User: The target is an alpha/beta hydrolase from Caenispirillum, with this sequence: MTRTVALVHGWGFDASLWDGVRPLLGDDVAVTALDLGFFGRPRLEMPPVVDLAVGHSLGVLWLLTEAPGRWRRLAAVNGFPRFTAAADFPHATPARVVERMQSRLATQPREVLDAFRARCGAGPAVAEPDPARLAWGLDLLRSGDGRSALPADTAALAGADDPIVSTVMTQAAFPLASLRPGGHLLPITDPAAVAAFIREALPDHE

The starting design is a 76-residue minibinder: MKMTKKELNEWFDENKLDLLYAFQDGFNEVVNKVLESVKDSDEGVKEKAQKIVKKRMLAFGKALEEFFDSIPDDDE

A model of the two together, with the target as the first chain:
Amino acid sequence: MTRTVALVHGWGFDASLWDGVRPLLGDDVAVTALDLGFFGRPRLEMPPVVDLAVGHSLGVLWLLTEAPGRWRRLAAVNGFPRFTAAADFPHATPARVVERMQSRLATQPREVLDAFRARCGAGPAVAEPDPARLAWGLDLLRSGDGRSALPADTAALAGADDPIVSTVMTQAAFPLASLRPGGHLLPITDPAAVAAFIREALPDHE
Amino acid sequence: MKMTKKELNEWFDENKLDLLYAFQDGFNEVVNKVLESVKDSDEGVKEKAQKIVKKRMLAFGKALEEFFDSIPDDDE
């Protein structure tokens, strides 16, 4: 039986984030890579319920807040159920960081985008960004909280050197997360490890 | 010397996000080194390290706010 997987990228990227991972998932997996629309129109169509939904970074928060009930199991790669710090989630990013990105985005969207991409270890975006979609993504990063919807059996993989999502932040949200060498862009820098993680996270057939 | 007081304020405004990233990177490196040093230790030592890290992260967030929120406007 063919198992179904949905893949959701993070802020400032697109569905091509998964280009190195998809060929390694095998022919027994039907993959849908969603696009949140930072560089064009969103492509959010997916099967009504997939066997596994995989988010990268913001993609996990998006799945929890915008696509609940659309998966049998959730997996996080460099992800979080909430991005900004709170009294009960102190290990996360100070809200001031995202607020400064928001204020700069209003007048300098390309500069904010490419600085964030460089911080992730990526080059400047080739495609022209949609500033309104970027702003929408920052609003979700600033204010979103998917922790009440986070399944207890969520699988998690993270980079030990990730400057965006610290290992302490990962472990606060995902106590059993697998940590590997690498940064924020494991789907690009270690696609074999990400593919293996996804295959291990797939639910067993009945 | 090439920078006026007004240009210094503009520089801080223009570079505040880069400075925030630099602070976050340094803090995360310190936290990661602490947790790495105890990864093979017994559970009591690991728990103490986690408590120290949590307390320092809360204090860091507050200090970061004070650092940037206390930068005065241009002189009156």

What is the site like?

Reply: It combines positive charge, from target R96, R100, R104 and R119, with less polar surface around P90, H91, P94, V97, M101 and V168. Two binder helices lie against it. Every structure and binding effect here is computed, not measured.

User: Take D13I with Y21M, in the binder's first helix. D13 makes a salt bridge and a backbone hydrogen bond with target R100, while Y21 rests against target V97 and R119.

Reply: This mutant is expected to be a weaker binder than the start. It has no reliable pose. Losing either the charge pair or the aromatic ring could be responsible.

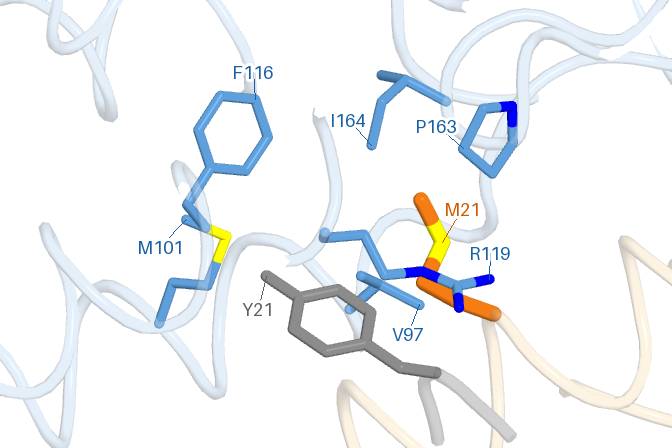
Y21M near target V97 and R119, with the old side chain gray, the new one orange and target residues blue. Here and below, any dashes link polar atoms that lie close in one sampled model; the description keeps to bonds found in a majority of the models.

User: What about Y21F alone, at that same contact with target V97 and R119?

Reply: The change is computed to be unfavorable, and the binder's placement becomes uncertain. Phenylalanine keeps the ring, so the tyrosine hydroxyl seems to matter, although the starting contacts show no hydrogen bond for it.

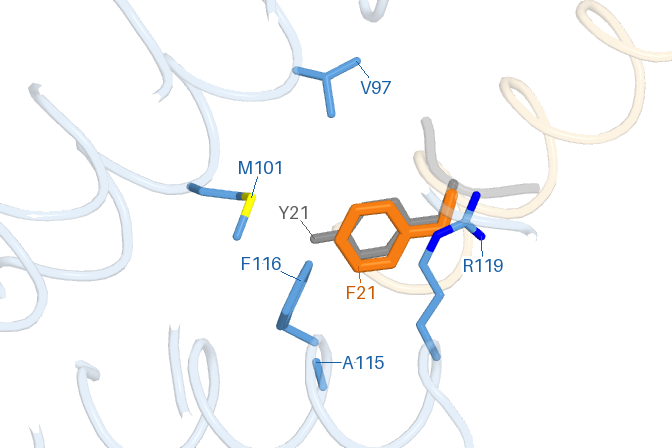
Y21F beside target V97, F116 and R119.

User: And Y21W with L20W? L20 lies against target R96, V97 and R100.

Reply: A weaker binder is expected, with no dependable pose. Two tryptophans may be too bulky around target V97, but their effects can't be separated.

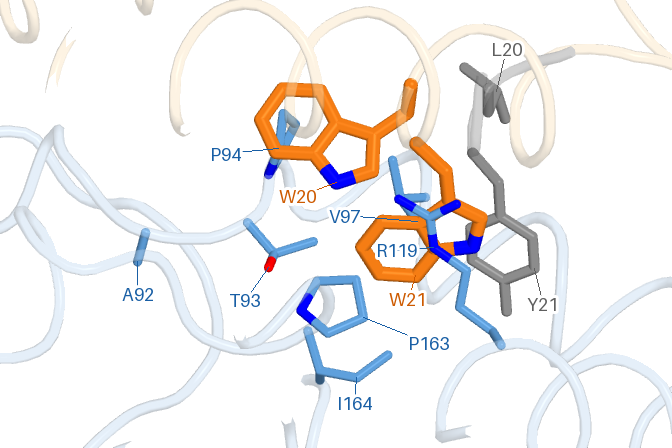
L20W and Y21W near target P94, V97 and R119.

User: Suppose D13Y comes with E14R. D13 pairs with target R100, and E14 has a salt bridge and a backbone hydrogen bond with target R104.

Reply: Together they are computed to be roughly neutral, so the start remains the current lead. The pose is uncertain, and the contacts don't explain why giving up both acids costs so little.

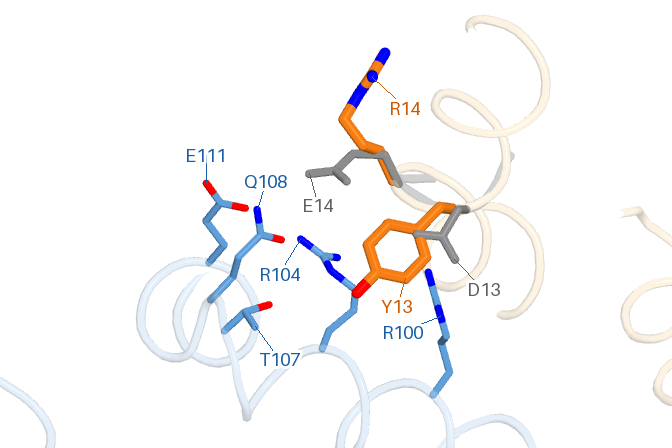
D13Y and E14R with target R100, R104 and E111.

User: Does E14Q, which removes the charge facing target R104, make a difference?

Reply: Predicted binding is about the same. Q14 only grazes that arginine, suggesting the salt bridge contributes little.

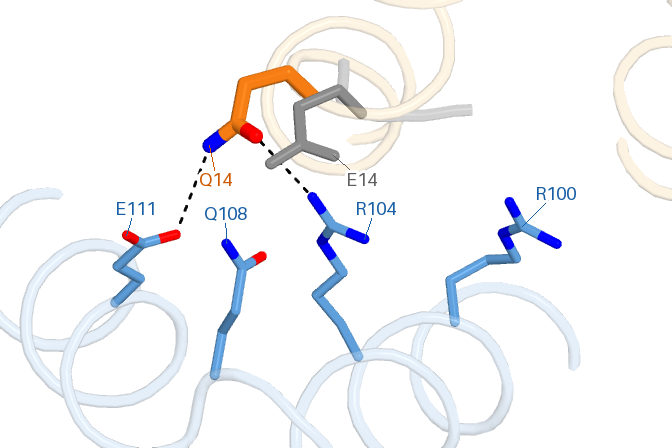
E14Q near target R104 and Q108.

User: How does Y21M do with V31I? Y21 meets target V97 and R119, and V31, further along the first helix, touches target V168.

Reply: The pair is computed to be unfavorable and can't be placed reliably. Losing the tyrosine is a plausible cause, given the earlier mutants, though V31I may contribute.

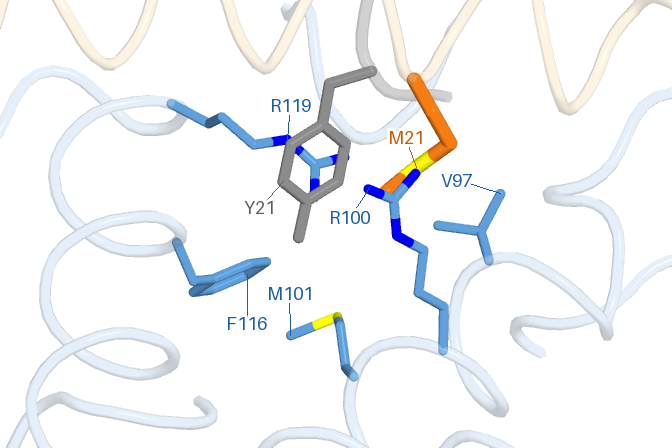
Y21M among target V97, M101 and R119.

User: Consider L20N and D25E. L20 contacts target R96, V97 and R100, and D25 forms a salt bridge with target R119.

Reply: This is expected to be a weaker binder, with no clear pose. Asparagine may be too polar for the leucine's spot, or the longer glutamate may misalign the charge pair.

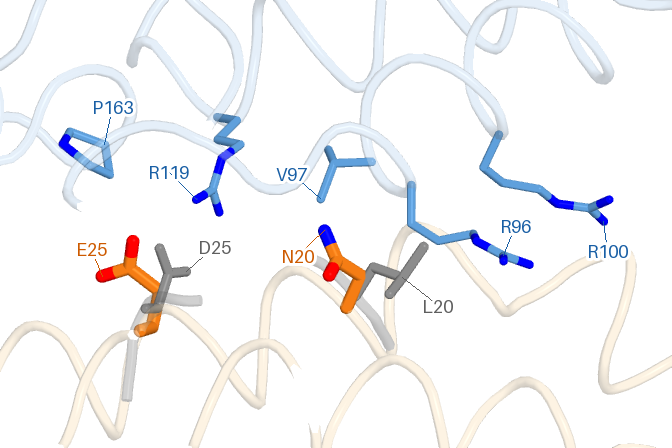
L20N and D25E laid onto the earlier pose, near target V97, R100 and R119.

User: What if E14D shortens the acid that pairs with target R104?

Reply: It is computed to be neutral, and the current lead stays. D14 still makes the salt bridge, so either length apparently serves.

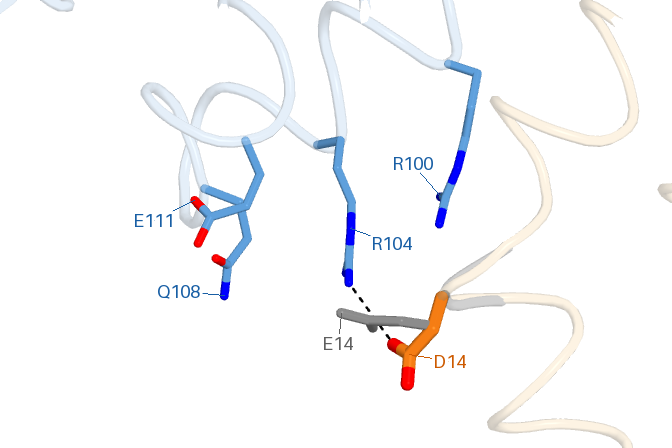
E14D beside target R100 and R104.

User: In the second helix, what do K54F and F68Y do? K54 touches target P90, while F68 has no steady partner on the target.

Reply: The mutant is expected to be a stronger binder and becomes the current lead. F54 lies against target H91, and Y68 reaches target R96 and R100. Aromatic rings suit the flat faces of histidine and arginine, so either change could be helping.

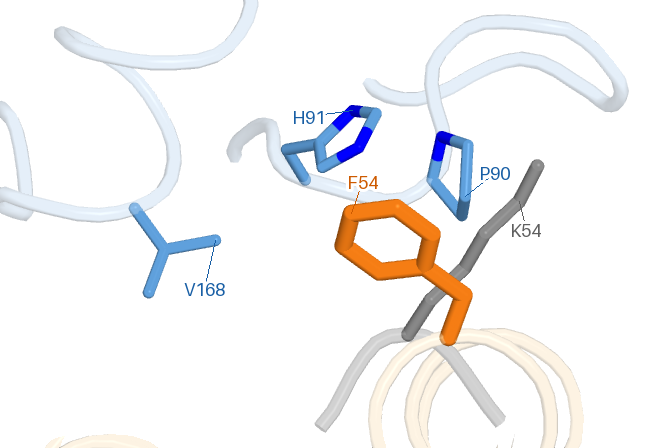
K54F with target P90, H91 and V168.

User: On that background, take D13Q and Q24S. D13 now bridges target R100 and R104, and Q24, also in the first helix, hydrogen-bonds to target T93.

Reply: These changes are computed to be strongly unfavorable, leaving no trustworthy pose. Glutamine lacks the charge, and serine is probably too short to reach target T93. Replacing D13 was tolerated alongside E14R, which hints at Q24S without isolating it.

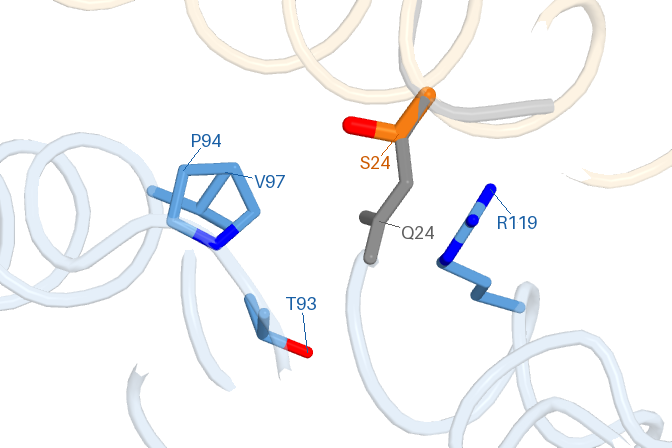
Q24S overlaid on the earlier pose, near target T93 and P94.

User: How about D25V with D69E? D25 pairs with target R119, and D69, in the second helix, with target R96.

Reply: A much weaker binder is expected, and its placement is unresolved. Valine cannot form a salt bridge, whereas glutamate keeps its charge, so D25V is the likelier cause, though unproven.

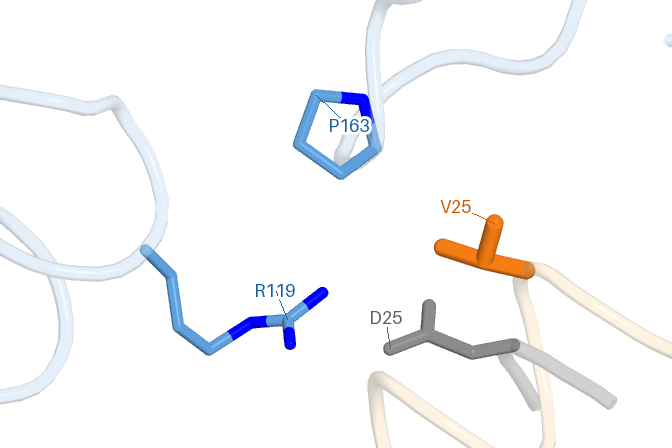
D25V near target R119 and P163.

User: What does E14D do in the current lead, where E14 only brushes target R100 and R104?

Reply: Expected binding is essentially unchanged, and the change isn't kept. D14 gains a salt bridge to target R104, again suggesting that a charge pair from this position adds little.

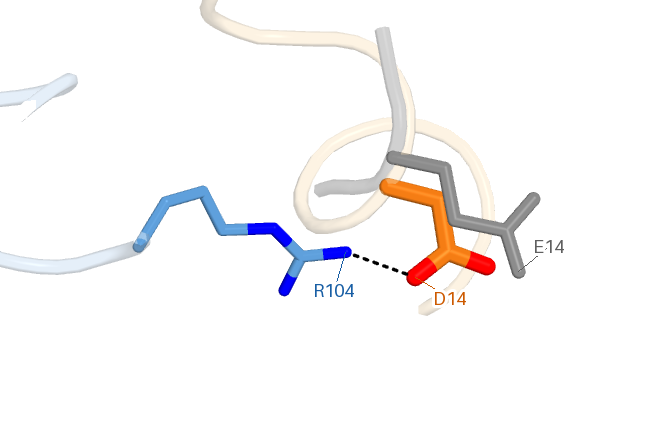
E14D and target R104.

User: Take N28Q with F60Y, one in each helix. N28 lightly touches target S166, and F60 skims target P94.

Reply: The combination is computed to be about neutral, so the current lead stands. Q28 hydrogen-bonds to the backbone of target H91, Y60 has no stable contact, and the binder shifts. Its N32, L35 and Q50 now meet target V168, H91 and P90 respectively, but D13 loses target R100 and F54 leaves target H91. The gains and losses may cancel.

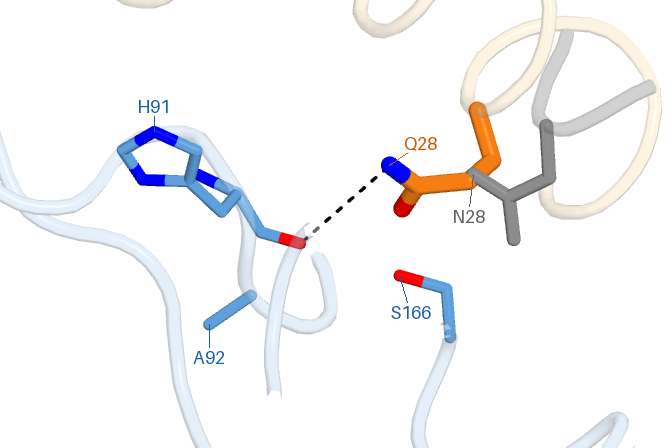
N28Q near target H91, A92 and S166.

User: And K16L? K16, in the first helix, lies against target R100, with their positive charges close together.

Reply: That change is computed to be favorable and is carried forward. L16 still rests on the arginine, so it probably preserves the packing while removing the repulsion.

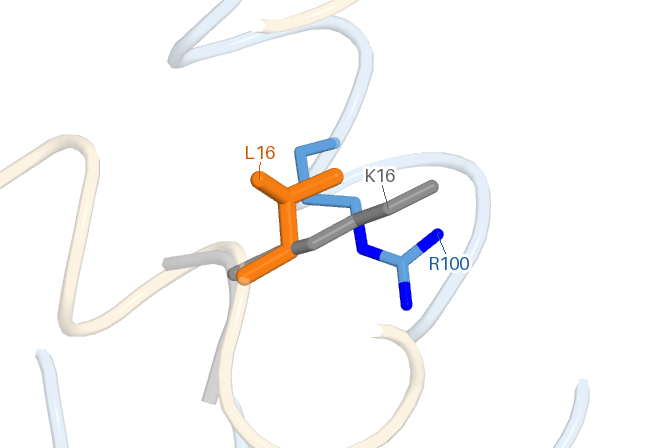
K16L beside target R100.

User: What happens with L20Q and E65A? L20 sits against target V97 and R100, and E65, in the second helix, against target R96.

Reply: This mutant is expected to be a far weaker binder than the current lead. No reliable pose emerges. As with L20N, a polar amide may suit the hydrophobic contact poorly, but alanine also removes an acid beside target R96.

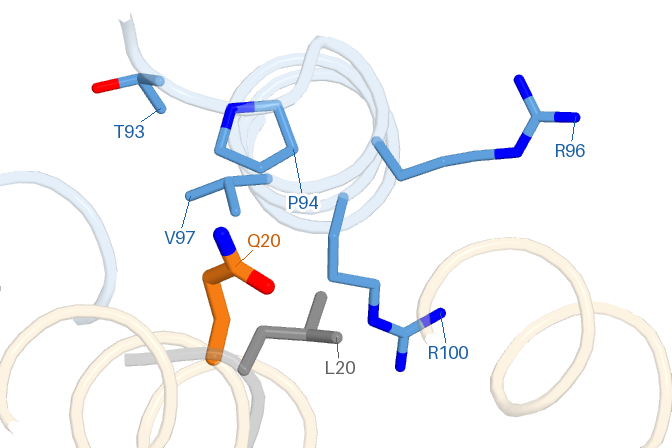
L20Q placed on the earlier pose, near target V97 and R100.

User: Consider L64F and I71V. L64, in the second helix, touches target P94 and V97, while I71 sits in a loop without steady target contact.

Reply: A stronger binder is expected, making this the current lead. F64 keeps both contacts and adds target R96, while V71 still has no steady partner. The broader ring is the likelier contributor, though neither change is tested alone.

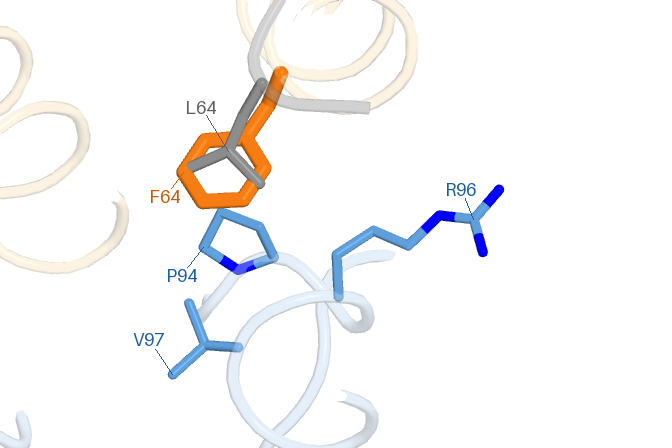
L64F with target P94, R96 and V97.

User: What about R56M and M57Y in the same helix? R56 makes no lasting target contact, and M57 lies against target P90, H91 and V168.

Reply: The pair is computed to be favorable, and both join the current lead. Y57 touches the same residues, M56 stays unengaged, and binder F54 gains contact with target D88. Tyrosine may fill this patch more fully, but an indirect effect of R56M remains possible.

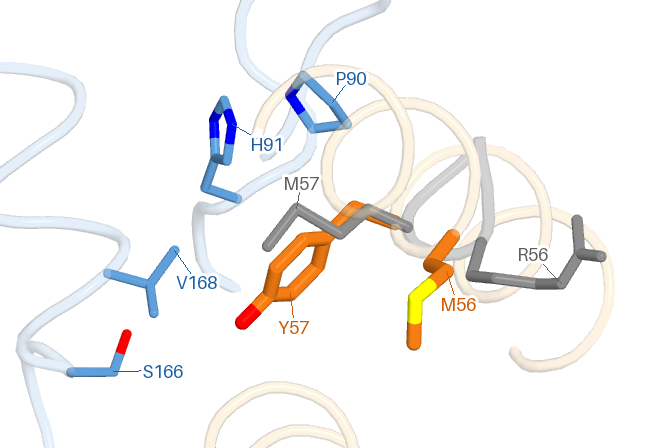
M57Y and R56M near target P90, H91 and V168.

User: How do L16V and Y57D fare? L16 rests on target R100, and Y57 on target P90, H91 and V168.

Reply: They are computed to be highly unfavorable. V16 keeps its contact. D57 hydrogen-bonds to target H91 and still touches V168, but leaves P90. Binder V31 and F54 pick up contacts around target V168, while L20 loses target V97 and R100, and Q24 loses its bond to target T93. A small charged residue replacing the ring may unsettle the wider interface, though L16V could share the blame.

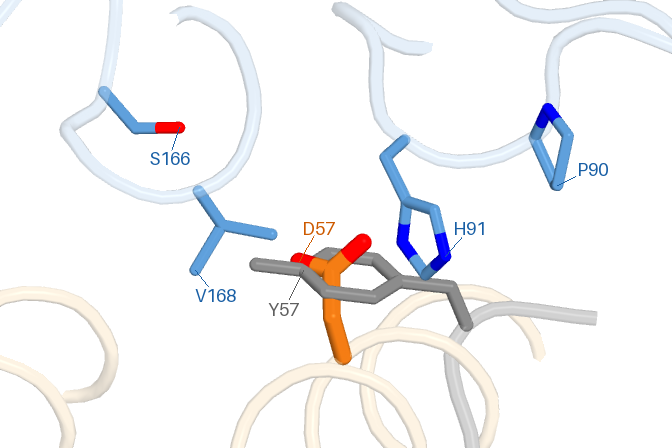
Y57D among target P90, H91 and V168.

User: Which design comes out best overall?

Reply: The one carrying K16L, K54F, R56M, M57Y, L64F, F68Y and I71V. It has a confidently modelled interface and is expected to be a much stronger binder than the start. Its sequence is: MKMTKKELNEWFDENLLDLLYAFQDGFNEVVNKVLESVKDSDEGVKEKAQKIVFKMYLAFGKAFEEFYDSVPDDDE

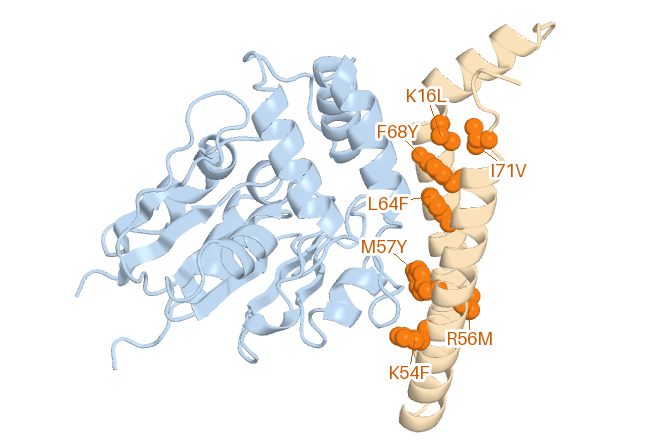
The final complex, with the target pale blue, the binder pale orange and side chains that differ from the start as orange spheres.

User: So what does this target want from a binder?

Reply: The predictions favor hydrophobic and aromatic packing bordered by acids. In the binder's first helix, L16, L17 and L20 cover target V97, R100 and M101, Y21 meets target V97 and R119, and Q24 hydrogen-bonds to target T93. In the second, F54 and Y57 cover target P90 and H91, F64 lies over target P94 and V97, and Y68 meets target R96, although each of those rings arrived with another change. Binder D13 pairs with target R100 and R104, D25 with target R119, and E65 and D69 with target R96. Binder position 14 is tolerant.

Single changes argue against lysine at binder position 16 and against removing the hydroxyl of Y21. Paired changes suggest, less firmly, avoiding polar or very bulky residues at 20, a short side chain at 24, loss of the acid at 25, and a small acid at 57.